User: A glutamate sits among aromatic and aliphatic side chains in this site on an AraC effector-binding domain-containing protein from Betaproteobacteria. How does my 92-residue minibinder meet it?

Target: MEIQQTDVTPVIFTSKQLCLRDIGVFAAEQTPLLFAEIARHQLGINGPCIFVYYQVPQDAQSLFTLDICIPVSHPDAYAGDFACKTLAPIVCAVRHYQGPLTDLFNVGYAPLITEIQQSGRAFSGESREIYHLWESPESNNNQIEIQFGLIPN

Starting binder: SDRLSEEEVQFIIDFLEEYLEASDDDSDGAGVSREAVERIIRKLRRMAGKGMSLRELLEAIKNLLRDEGEDLDDIYFFLKLVIFALLYQNQR

Predicted starting complex, target first:
């Protein structure tokens, strides 16, 4: 199991409390707007898009918080309608996945969750998806990094 | 072992049953049909006593939904729902 501590990461972001079924619509609507805002305000893209999931939903209808974040070089220049913040470091279990979106779970998530359970480490409640390369849901070339936050020892 | 406990499998079954009870027949929570979810629950019940890994569970669900002709985006969000149910069970 690969464990790492993430870096302090300044981002422009958008946040919503939503149900799981709303993620796709929210992402498709908001992610292009964030990239356009970075360009308009010359913030400088400084890394891949990051989905941050706070809190695990308690049931299928429960709301959870999703932040869609894009790392930027010049967050202090921003005066537009979105917001900037700094993602704090987390200690996380990490797995890299390449392939279509539907294999993300059985090939990416499942082995990682199994390793965490076998390790006896506790999930912190924060998880992240890092979209190092995104083409389409069907693409064999998508490169997604899964990070499960761990409670520190 | 990489096998899910009987408690974890039963929790996923219960979570999906609550999903069905909360959903209107005309509303499609994850876009996956009610009949497909009911079939998934029956499959998980048959498999629960035989032991399965999380990977085997997710693959069985994915293949069932794909064979039912469900849209790729709907399969993605339903699998994420199952993952989040398991994480909720394990939260402290």
């Amino acid at each position: 199991m690969e464990i790492q501590q993430t870096d302090v990461t300044p981002v422009i972001f958008t946040s919503k409390q939503l149900c799981l079924r709303d993620i796709g619509v929210f992402a498709a609507e908001q992610t292009p707007l964030l990239f356009a805002e970075i360009a308009r305000h010359q913030l400088g893209i400084n890394g891949p898009c990051i989905f941050v999931y706070y809190q695990v939903p308690q049931d299928a209808q429960s709301l959870f918080t999703l932040d869609i974040c894009i790392p930027v070089s010049h967050p202090d220049a921003y005066a537009g309608d979105f917001a900037c913040k700094t993602l704090a470091p987390i200690v996380c279990a990490v797995r890299h996945y390449q392939g279509p979106l539907t294999d993300l779970f059985n090939v990416g998530y499942a082995p990682l969750i199994t390793e965490i359970q076998q390790s006896g480490r506790a999930f912190s409640g924060e998880s992240r998806e890092i979209y190092h390369l995104w083409e389409s849901p069907e693409s064999n070339n998508n490169q997604i990094e899964i990070q499960f936050g761990l409670i520190p020892n | 072992s990489d096998r899910l406990s009987e408690e974890e499998v039963q929790f996923i079954i219960d979570f999906l049953e609550e999903y069905l009870e909360a959903s209107d027949d005309d509303s499609d929570g994850a876009g996956v049909s009610r009949e497909a979810v009911e079939r998934i629950i029956r499959k998980l019940r048959r498999m629960a006593g035989k032991g399965m890994s999380l990977r085997e569970l997710l693959e069985a669900i994915k293949n069932l939904l794909r064979d039912e002709g469900e849209d790729l985006d709907d399969i993605y969000f339903f699998l994420k729902l199952v993952i989040f149910a398991l994480l909720y069970q394990n939260q402290r």

Reply: That glutamate, target E129, forms a salt bridge with K80 on binder helix 4. The same helix lies against target L20, V56, F105 and I113, with helices 1 and 3 alongside. All structures and binding outcomes here come from computation, not experiment. Each design is compared with the parent sequence, meaning the best one so far.

User: Is the binder mutation Q91I a gain, a loss or neutral for binding?

Reply: A predicted loss. Glutamine only grazes target V56, while isoleucine rests on target F123 and binder Y88 picks up V56. These added contacts don't explain the drop.

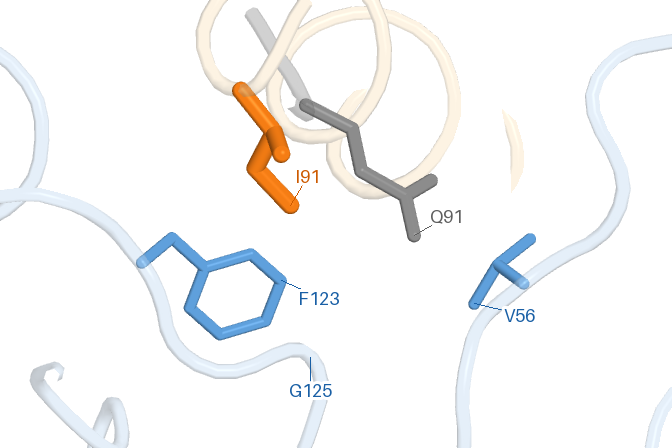
Q91I near target V56 and F123, with the old side chain gray, the new one orange and target residues blue. Only one of the repeated predictions is pictured each time, with dashes for its possible hydrogen bonds; the description keeps to bonds found in a majority of the models.

User: How does Y76L fare against the parent sequence?

Reply: It fares better in the prediction and is carried forward. On helix 4, tyrosine touches target L101 and F105, whereas leucine touches L101 and T102. Neighboring binder F77 also trades target I23 for L20 and R21. A smaller hydrophobic side chain may let the helix settle more comfortably.

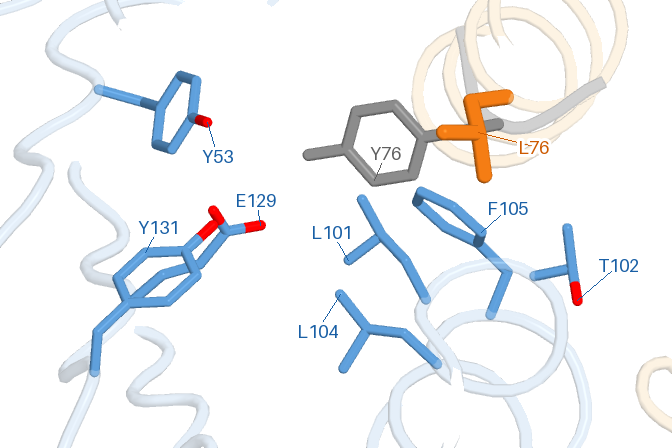
Y76L among target L101, T102 and F105.

User: Where does A22V land relative to that new parent sequence?

Reply: On par, as modelled, so alanine stays. Valine turns a glancing contact between helix 1 and target Q61 into a fuller one, but binder E18 comes close to target D59. Those like charges may cancel any benefit.

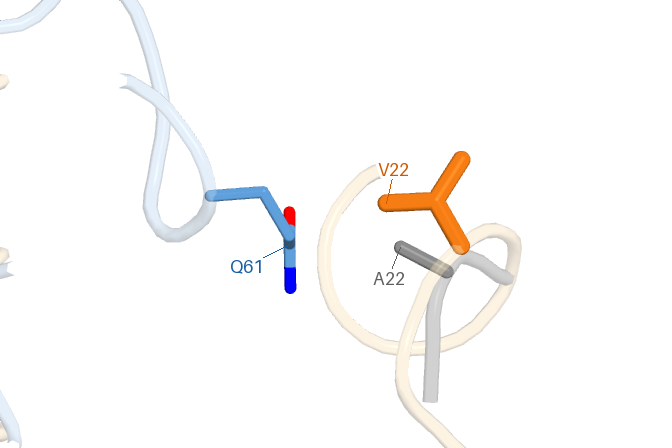
A22V beside target Q61.

User: How would you label K80R: gain, loss or neutral?

Reply: A predicted gain, and it joins the parent sequence. Both side chains lie against target L20, Y53 and F105, hydrogen-bond to Y109 and pair with E129. The unchanged contacts leave the reason open, though arginine's flat, charged tip may suit a glutamate surrounded by aromatic rings.

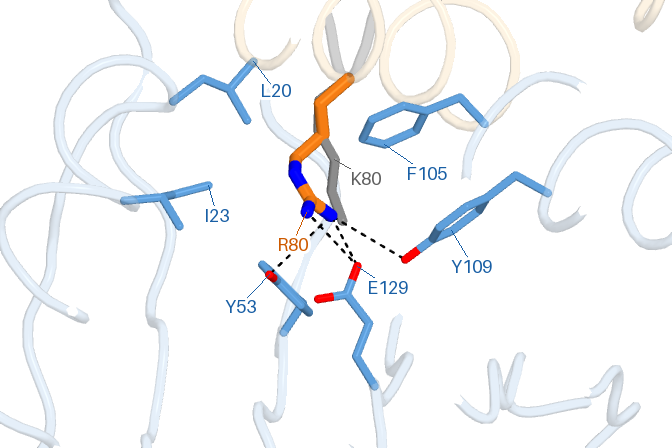
K80R with target L20, Y53, F105, Y109 and E129.

User: How does L87F fare?

Reply: Worse, by prediction. Leucine, late in helix 4, touches target V56, I113 and F148. Phenylalanine keeps F148 and reaches F123 but gives up the two aliphatic partners, suggesting that the ring fits this hydrophobic patch less well.

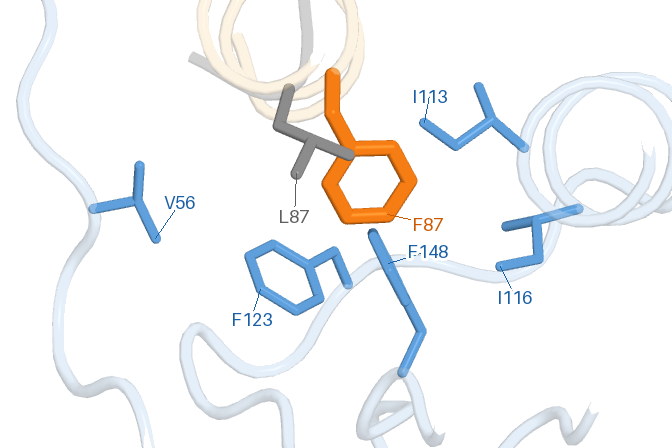
L87F among target V56, I113, F123 and F148.

User: Where does L81Q land?

Reply: Below the parent sequence in predicted binding. Glutamine still reaches target L20 and A60 from helix 4, but its polar amide is probably a poor match for them. Elsewhere, binder Y19 leaves target A60, and hydrogen bonds to target R21 and Y109 disappear.

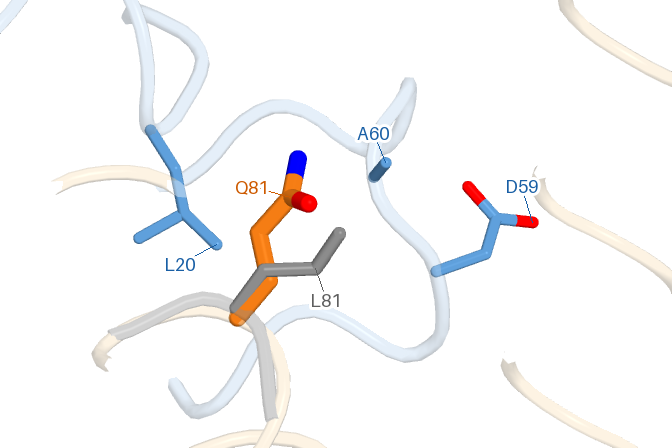
L81Q near target L20, D59 and A60.

User: Are L72I, L76D and L87F together a gain, a loss or neutral?

Reply: A large predicted loss. Binder I72 adds target T102 to its contacts with P137 and E138, binder D76 swaps target T102 for F105, and binder F87 loses target V56. Hydrogen bonds to target R21 and Y109 also go. Burying a carboxylate against hydrophobic residues is plausibly costly, but L87F is unfavorable by itself, and this design cannot apportion the blame.

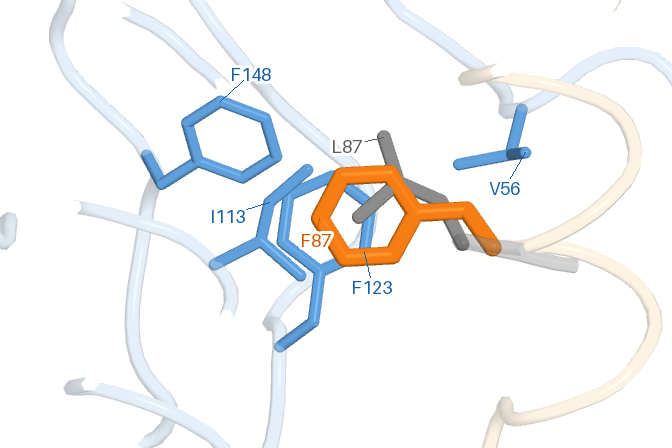
L87F in the combined design, with target V56, I113, F123 and F148.

User: How does L86K compare with the parent sequence?

Reply: It is predicted to fare far worse. This helix 4 leucine only brushes target I113 and Q117. With lysine, the binder cannot be placed reliably on the target, so there are no trustworthy new contacts to explain the result.

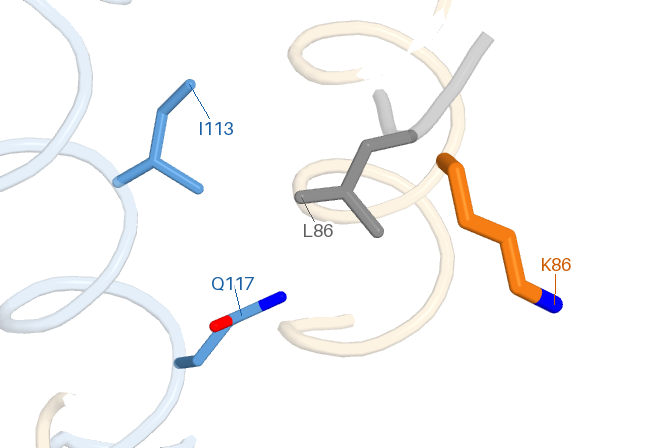
L86K laid onto the parent sequence's pose, near target I113 and Q117.

User: Does E8R land above or below the parent sequence?

Reply: On par in the prediction, so it isn't kept. The helix 1 glutamate hydrogen-bonds to target Q117, which arginine hardly reaches, and binder R80 loses its bond to target Y109. Neither bond appears essential.

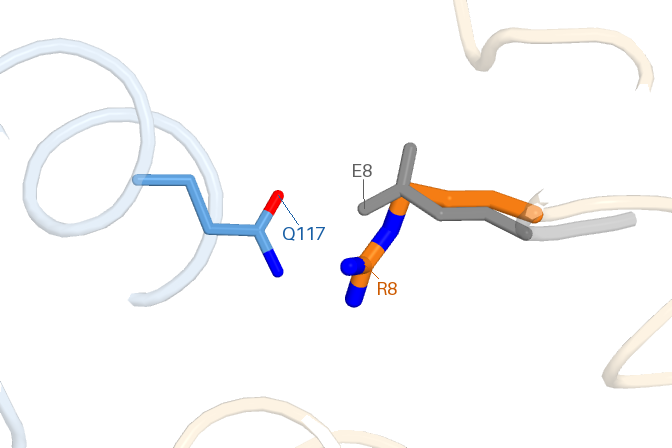
E8R beside target Q117.

User: Gain, loss or neutral for K62Y?

Reply: A computed loss. Both side chains reach from helix 3 to target T102, but tyrosine cannot replace lysine's salt bridge with target D103. That charge pair probably matters more than the packing gained elsewhere.

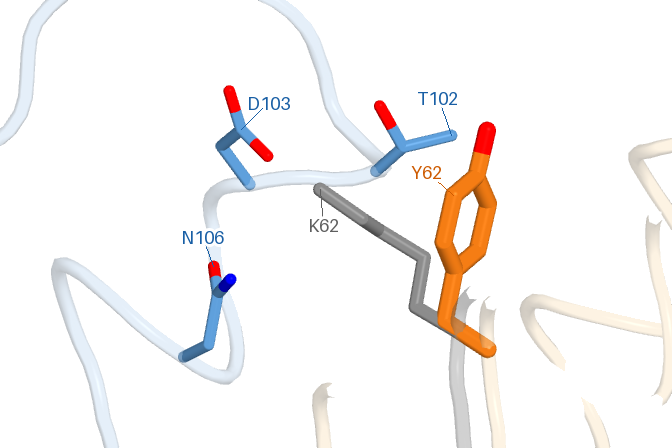
K62Y near target T102, D103 and N106.

User: How does the L79F design fare?

Reply: Far worse, as modelled. Either side chain meets target F105, but with phenylalanine other contacts along helix 4 shift: binder L76 moves from target T102 to F105, binder R80 loses its bond to target Y109, and binder L87 leaves target I113. The ring may be too bulky for the helix to sit as before.

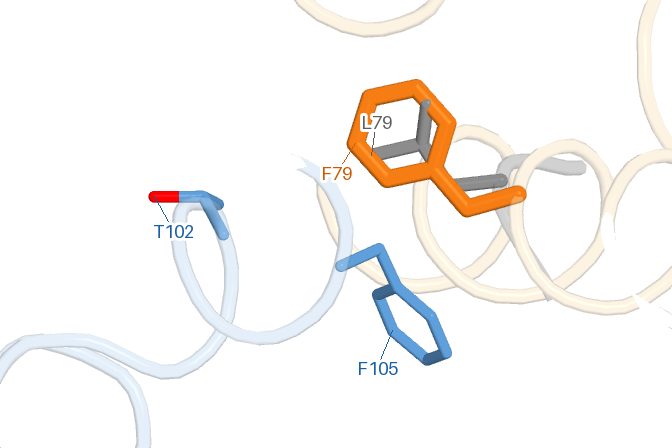
L79F with target T102 and F105.

User: Where does L81M fall?

Reply: Level with the parent sequence in predicted binding, and leucine stays. Methionine keeps the contacts with target L20 and A60. So does glutamine, which fares worse, suggesting that nonpolar character matters more here than exact shape.

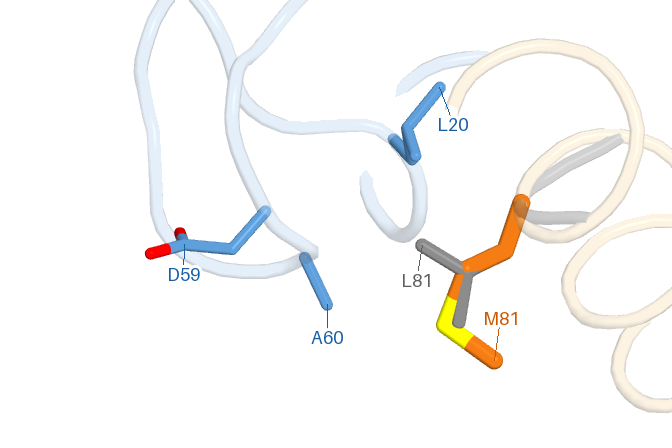
L81M near target L20, D59 and A60.

User: Which label does L76R get?

Reply: A loss, and the prediction makes it a large one. Arginine keeps target L101 and exchanges T102 for F105, while binder A30 loses its backbone hydrogen bond to target R21. Leucine and tyrosine are both uncharged, and a charge is probably hard to accommodate on this hydrophobic surface.

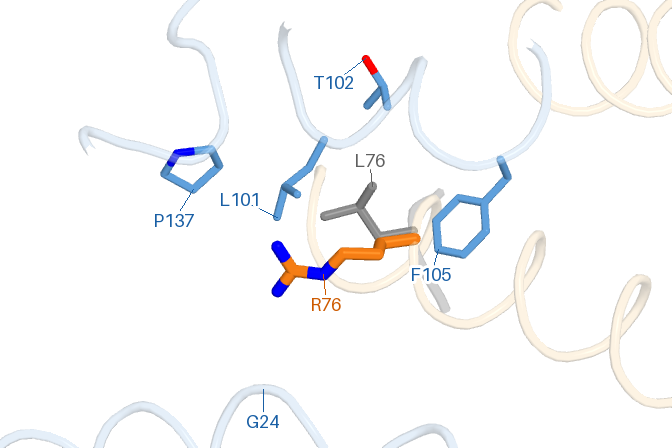
L76R among target L101, T102, F105 and P137.

User: Could you describe how R80N fares?

Reply: Its predicted binding is far worse. Asparagine still touches target L20 and F105 but loses the Y53 contact, the Y109 hydrogen bond and the E129 salt bridge. The position seems to need the reach and positive charge that lysine and arginine share.

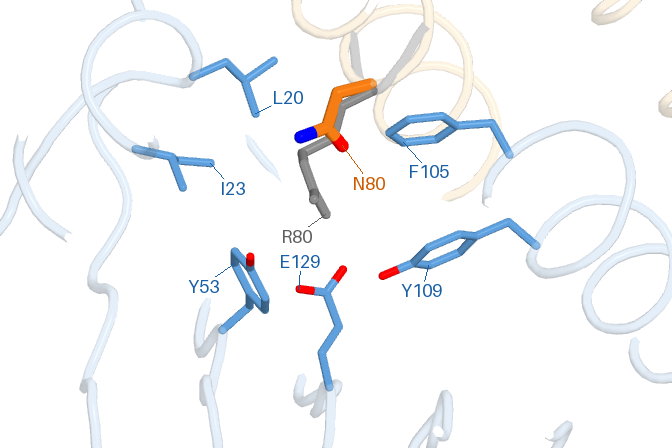
R80N with target L20, Y53, F105, Y109 and E129.

User: Where does F84I land relative to the parent sequence?

Reply: Above it, by prediction, and it is carried forward. Isoleucine meets the same target residues from helix 4: L20, V56 and P57. Binder Q91 gains contact with target V56, although hydrogen bonds to target R21 and Y109 are lost. The smaller, branched side chain may fit more snugly, but the contacts alone don't show why.

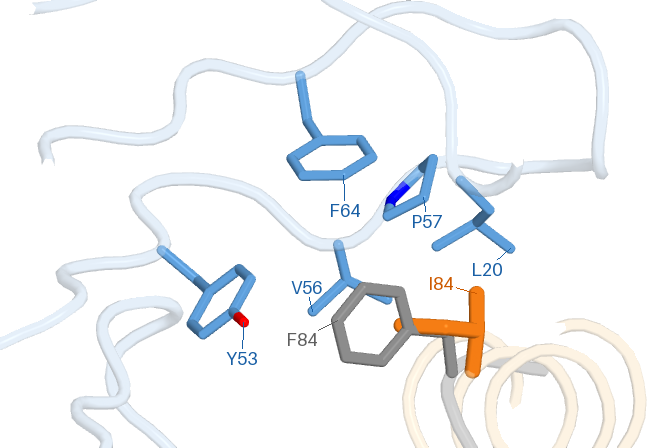
F84I among target L20, Y53, V56 and P57.

User: Is F77Y a gain, a loss or neutral?

Reply: A modelled loss. Phenylalanine on helix 4 touches target L20, R21 and A60, and tyrosine lets go of A60. The added hydroxyl gains no hydrogen bond and may nudge the ring out of place.

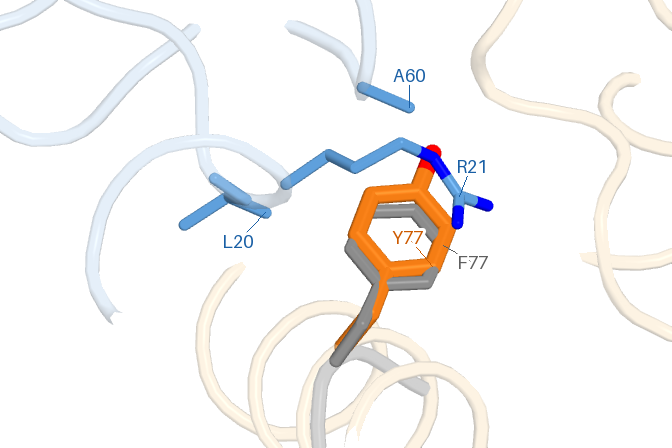
F77Y near target L20, R21 and A60.

User: How does a design with A22Y, L58I and F77A fare?

Reply: About equally in the prediction, so none is kept. Binder position 22 still only skims target Q61, and position 58 on helix 3 keeps target F105 and N106. Alanine at 77 retains target L20 and R21 but loses A60, while binder R80 gains packing and a hydrogen bond with target Y53. The mutations could each be mild or could offset one another.

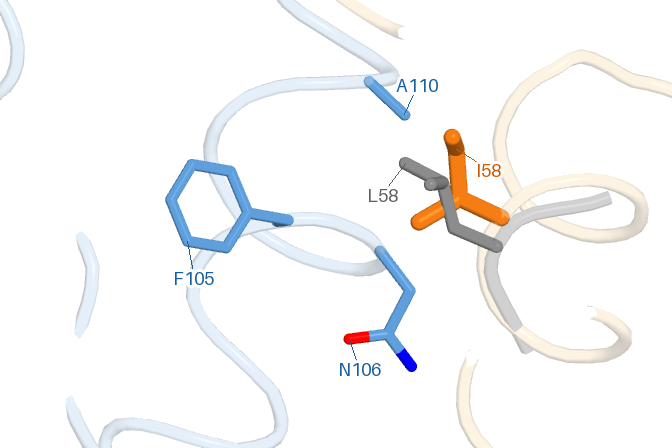
L58I in the combined design, with target F105, N106 and A110.

User: Where do A30P, G31E and Y88Q together land?

Reply: Above the parent sequence in predicted binding, and all three are kept. Binder loop residues A30 and G31 scarcely reach target R21. Proline makes no lasting target contact, but glutamate forms a salt bridge with that arginine. On helix 4, Y88 simply leans on target Q58, whereas glutamine hydrogen-bonds to it and to the backbone of target V56 and P57. It also lies against V56, which binder Q91 releases. Both new polar interactions plausibly help, but no design separates the mutations.

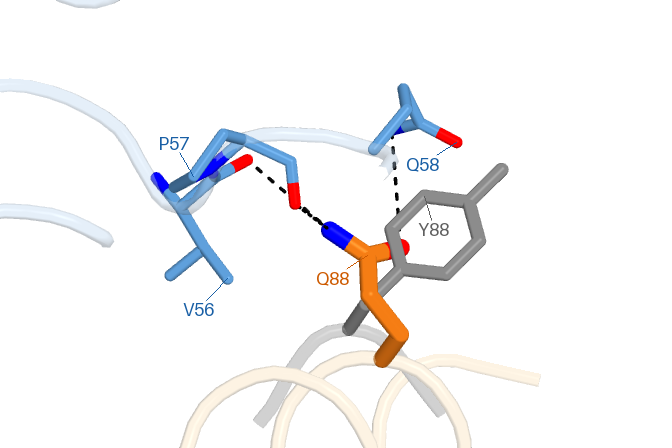
Y88Q in the combined design, with target V56, P57 and Q58.

User: Which design is best overall?

Reply: The one carrying A30P, G31E, Y76L, K80R, F84I and Y88Q. It is predicted to bind far better than the start, and its interface is modelled with confidence.

Final binder: SDRLSEEEVQFIIDFLEEYLEASDDDSDGPEVSREAVERIIRKLRRMAGKGMSLRELLEAIKNLLRDEGEDLDDILFFLRLVIIALLQQNQR

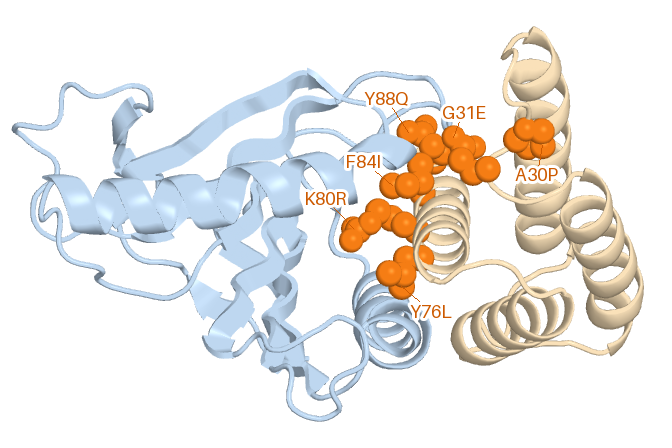
The final complex, with the target pale blue, the binder pale orange and side chains that differ from the start as orange spheres.

User: What does this target want from a binder?

Reply: The predictions favor a largely hydrophobic helix with a long, positive side chain at binder position 80, preferably arginine, reaching target E129. Around it they favor moderately sized nonpolar residues: leucine at 76 for target L101, leucine at 79 for target F105, leucine or methionine at 81 for target L20 and A60, isoleucine at 84 for target V56 and P57, and leucine at 87 for target I113 and F148.

At the edges, they favor lysine at 62 opposite target D103 and, as a group, proline at 30, glutamate at 31 near target R21 and glutamine at 88 along the target's loop backbone. They disfavor phenylalanine at binder positions 79 and 87, a charge at 76, a short neutral side chain at 80, glutamine at 81, lysine at 86, tyrosine at 62 or 77, and isoleucine at 91.